Engineer: The target is a response regulator receiver domain-containing protein from Novosphingobium.

Target sequence: MQFWAFVSSVPAILVVDDEVLIAWNLAMDLESMGAEVIGPFHSLDDALAGVADVTPTLAVLDINLHDRKVWPLAEVLSERGVPMLFVSADIDHGHIAARFPSARKVQKPISAAELKRHVSEMTASTLG

Starting minibinder: NEEEELFSSLSRRRRRRREIKRKLIMHKELKKKLRELGGGDPKEAREIKREAEQTAEEILELA

Co-folded model of the target and the binder:
């Protein structure tokens, strides 16, 4: 039985991380839970294009994407009310607290169990 | 024609994603094998590390 058997639709989870192996590991873990993955994307520009015509249920985001910050994408997602989980080696706690106070933060590495816990909590909050 | 080219492109994309996932599973198995080896035979550890690195490079090329 899939984890999301109690929701009306399968979660569509955006994954963005420039570290390709990490991004695909996250994608596989989420798919094993029954989610659909948007991406994974490895750059800011690809991620922005990827959400132009679709709004994710929630997003799993690295902060540093090569030489750019994820902030432009995070602003778009925040404006659309998309819950966000930041997973990064270098967490900018001050900026996230100021701009994205509802966002969750996890220092890399994130285990499959941690990912599952955060995603299930975020999905439950979205359903109300 | 354009319809055949689109179908072929989507098929290649689906195959590429499956190949990435298969190689990622293999990469995870190699990392597990390395952990189980612990501080064992250094030659075996180097071989497992080399295989894991090759698999990772293949994933990067496909991604």

Analyst: Every structure and outcome here comes from prediction, and none is measured.

Engineer: The first trial is I20W, in the binder's first helix, where isoleucine rests against target W24. What happens?

Analyst: It scores far below the starting design, and the variant cannot be placed reliably on the target. That leaves no contacts to read, though tryptophan may be too bulky to fit beside the target's own tryptophan.

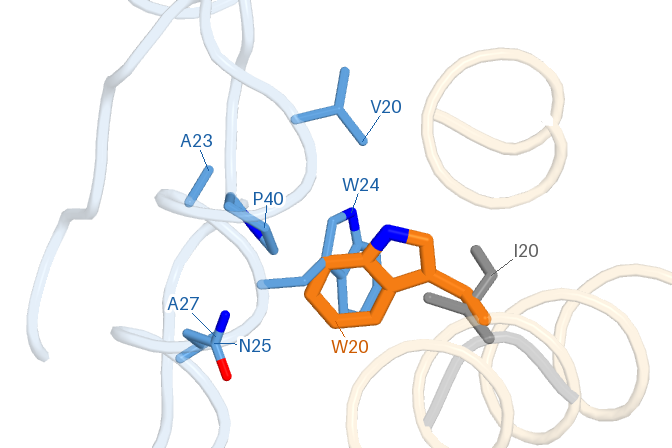
I20W overlaid on the earlier pose near target V20, W24 and P40, with the old side chain gray, the new one orange and target residues blue. The close-ups each come from a single predicted structure, whose polar contacts are dashed; the text follows the consensus of the predictions, so the two can differ.

Engineer: What about A63Y? The binder's terminal alanine only grazes target V20, W24 and H42.

Analyst: A large predicted loss against the starting design. No dependable binding arrangement emerges, perhaps because the space beside the alanine cannot take an aromatic ring.

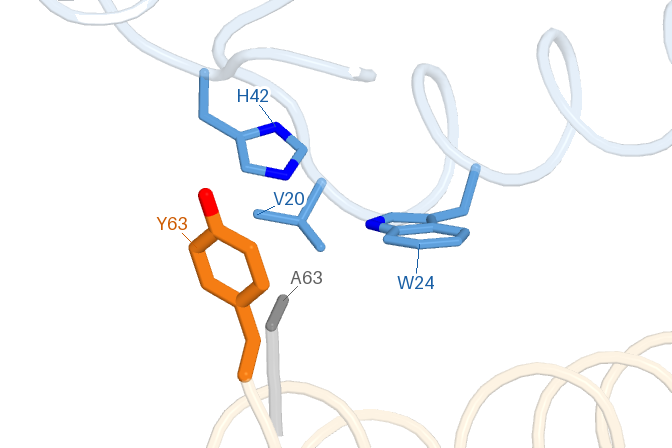
A63Y overlaid on the earlier pose near target V20, W24 and H42.

Engineer: Binder K28, in the first helix, forms a salt bridge with target D29. How does K28R fare?

Analyst: Predicted affinity rises, and this becomes the current lead. Arginine keeps the salt bridge, leans against target M28 and hydrogen-bonds to the side chain and backbone of target N25. Its broad guanidinium group probably reaches partners that lysine's amine cannot engage at once.

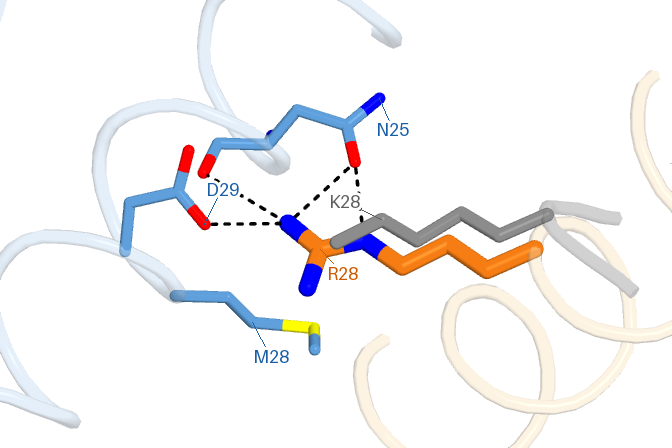
K28R with target N25, M28 and D29.

Engineer: Binder L24, a turn away, sits among target W24, N25 and M28. What does L24F do?

Analyst: It scores far below the current lead. Phenylalanine keeps those neighbours and reaches target L21, but binder R28 loses its hydrogen bond to the backbone of target N25. The ring may disturb the surrounding fit at a cost the added contact cannot repay.

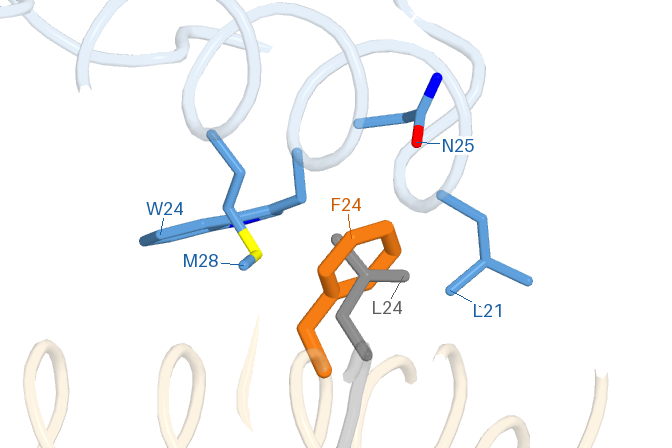
L24F with target L21, W24, N25 and M28.

Engineer: And K31M? That lysine in the binder's first helix has no consistent contact with the target.

Analyst: The prediction is essentially unchanged, so lysine stays. Methionine finds no lasting partner either, which probably explains why removing the charge matters so little.

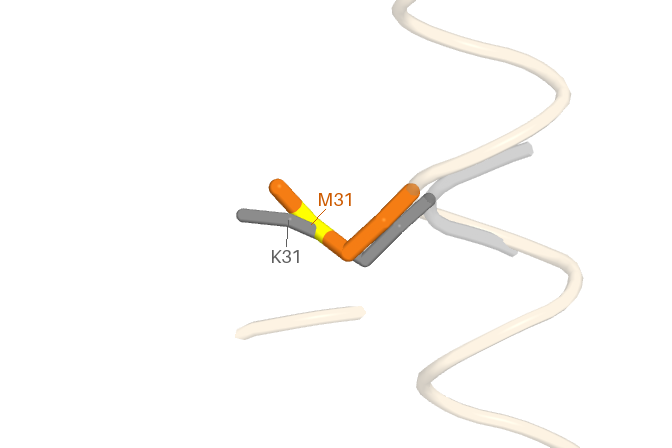
K31M, with no target residue near enough to draw.

Engineer: L24S puts serine in place of the leucine touching target W24, N25 and M28. How does it compare?

Analyst: Predicted affinity falls steeply from the current lead. Serine touches only target M28, and is likely too short and polar to cover this largely hydrophobic patch.

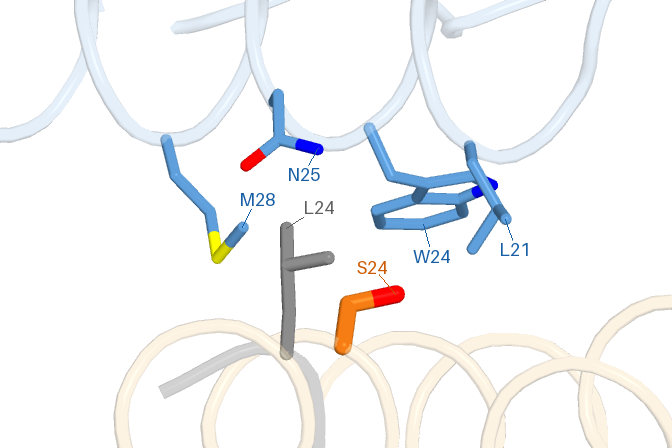
L24S with target L21, W24, N25 and M28.

Engineer: In the current lead, binder A63 lies against target V20. What does A63Y do in this background?

Analyst: It brings a large predicted loss. Again the variant has no reliable placement, so having R28 in the binder does not rescue it. Crowding remains a plausible cause.

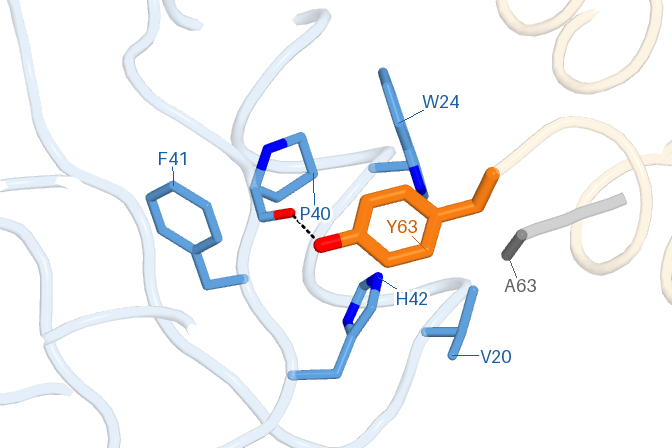
A63Y with target V20, W24, P40, F41 and H42.

Engineer: Binder L60, in the second helix, contacts target V20. What comes of L60R?

Analyst: It scores above the current lead and replaces it, so K28R+L60R goes forward. Arginine lies against target V20 and L21, and binder H27 and A56 now meet target L21 too. Its long hydrocarbon stem may cover these nonpolar residues while its charged tip stays in water, and the helices may settle more snugly as a result.

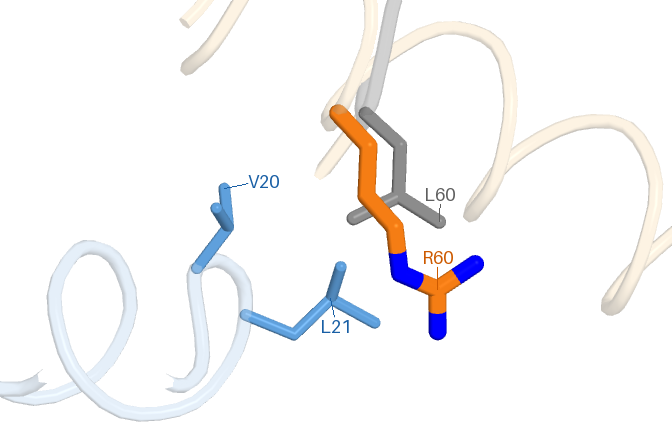
L60R with target V20 and L21.

Engineer: What about H27N, changing the first-helix histidine that now meets target L21?

Analyst: It scores about level with the current lead, and histidine stays. Asparagine only brushes target L21, suggesting that this particular contact contributes little.

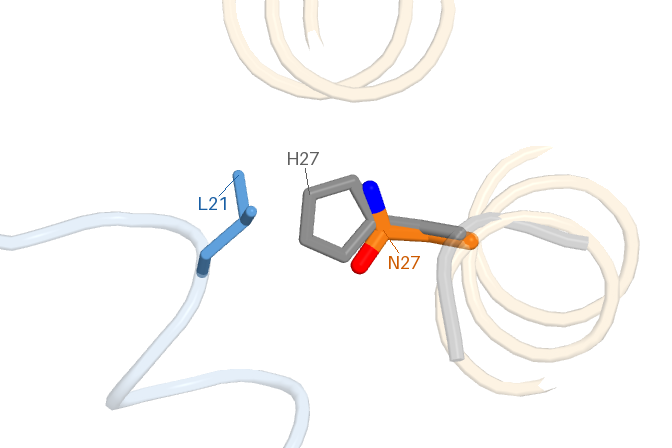
H27N with target L21.

Engineer: Binder L24 still touches target W24, N25 and M28. How does L24F fare on top of K28R+L60R?

Analyst: Predicted affinity falls sharply. The ring again adds target L21, but binder H27 loses that residue and binder R28 comes away from target M28. In both backgrounds, phenylalanine seems to gain contact at its neighbours' expense.

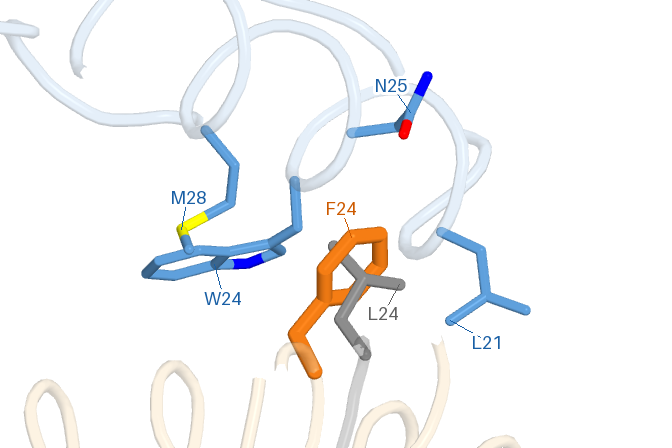
L24F with target L21, W24, N25 and M28.

Engineer: Binder R17, in the first helix, rests on target W24, forms a salt bridge with target E31 and hydrogen-bonds to the backbone of target G39. What happens with R17F?

Analyst: A predicted loss against the current lead. Phenylalanine retains only target W24, and binder R28 loses contact with target M28. The ring can supply neither the charge nor the hydrogen bond, which is the likely cost.

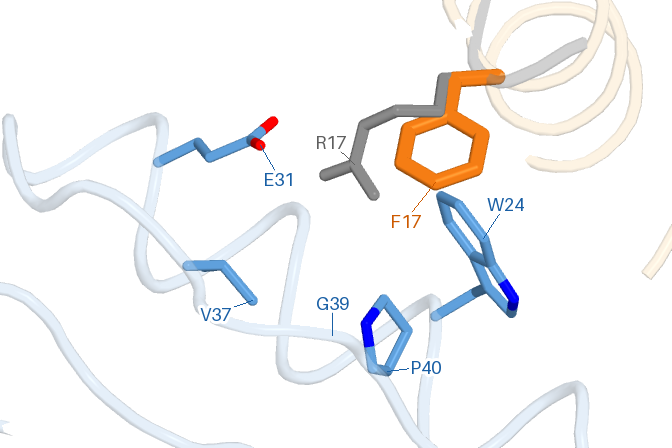
R17F with target W24, E31, V37, G39 and P40.

Engineer: Binder K21, on the same helix, lies across target W24 and M28 and forms a salt bridge with target E31. And K21F?

Analyst: There is little predicted change, so the current lead keeps lysine. The salt bridge goes, but phenylalanine touches target W24, A27, M28 and E31, while binder A63 gains contact with target W24. Broader packing may offset the lost charge pair.

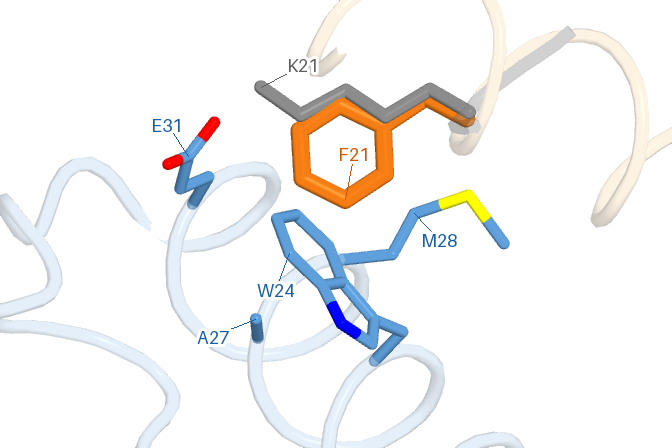
K21F with target W24, A27, M28 and E31.

Engineer: How about L24Y, at the leucine nestled among target W24, N25 and M28?

Analyst: It scores far below the current lead. Tyrosine keeps those contacts and hydrogen-bonds to target N25, but binder R28 loses its own bond to that residue. Binder I25 also parts from target M28, and binder H27 from target L21. As with phenylalanine, the ring probably forces nearby contacts apart.

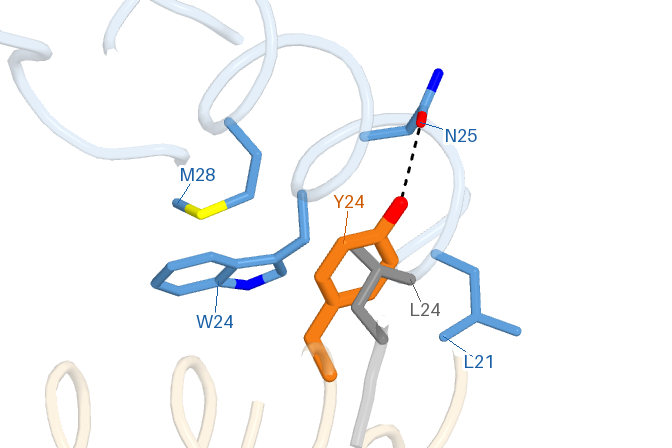
L24Y with target L21, W24, N25 and M28.

Engineer: I20L swaps the isoleucine against target W24 for its isomer. What is the result?

Analyst: Predicted affinity falls relative to the current lead. Leucine still meets target W24, but binder L24 loses contact with target N25. The volume is the same, so the branching of the side chain seems to matter here.

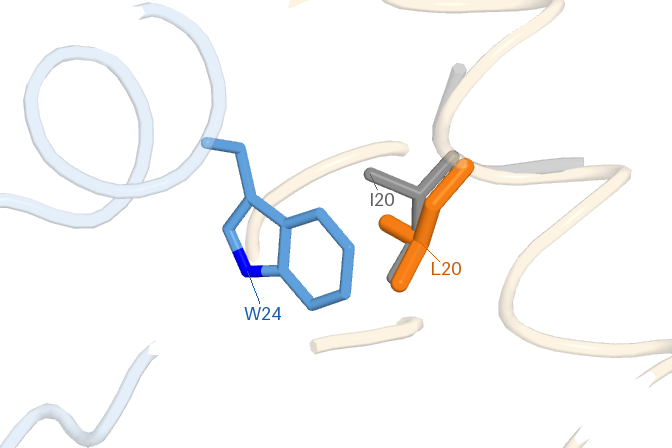
I20L with target W24.

Engineer: Binder R60 spans target V20 and L21. What does R60Y give?

Analyst: It scores below the current lead. Tyrosine touches only target V20, as the original leucine does. Arginine's flexible reach to target L21 may be its advantage over both.

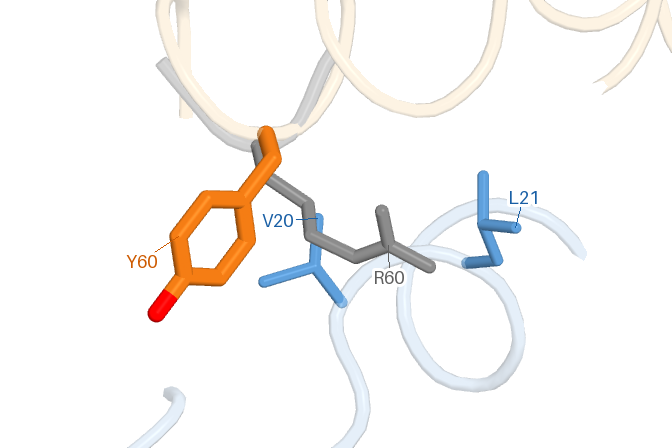
R60Y with target V20 and L21.

Engineer: And K33R, at a lysine in the binder's first helix with no persistent target contact?

Analyst: It comes out about even with the current lead and is not kept. Arginine also stays clear of the target, so the substitution probably leaves the interface as it is.

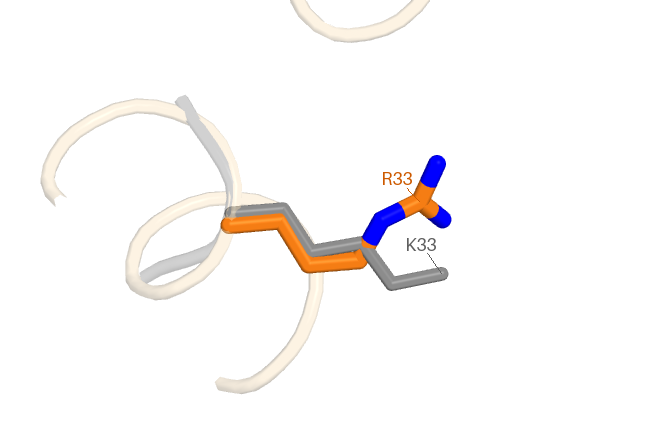
K33R, with no target residue near enough to draw.

Engineer: Which design is best overall?

Analyst: K28R+L60R, which scores far above the starting design and has a confidently predicted interface.

Its sequence: NEEEELFSSLSRRRRRRREIKRKLIMHRELKKKLRELGGGDPKEAREIKREAEQTAEEIRELA

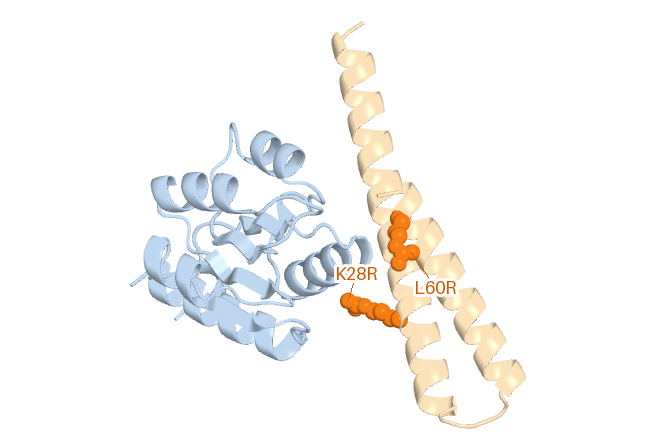
The whole final complex, with the target pale blue, the binder pale orange and the K28R+L60R side chains as orange spheres.

Engineer: What does this target want from a binder?

Analyst: The predictions favor closely fitting aliphatic side chains over target W24 and M28, particularly binder I20 and L24. Binder I25 also touches this patch, though no trial varies it. Around that core they favor arginine at binder position 17, for target E31 and the G39 backbone, and at position 28, for target N25 and D29. On the binder's second helix, R60 is preferred over leucine or tyrosine for covering target V20 and L21, with binder A56 and I59 also meeting target L21.

Binder position 21 accepts lysine or phenylalanine, and position 27 histidine or asparagine. The substitutions at binder positions 31 and 33 make little predicted difference.

On the binder, the predictions argue against aromatic rings or serine at 24, tryptophan or even leucine at 20, tyrosine at 63 and phenylalanine at 17. A new contact is best judged together with whatever its neighbours lose.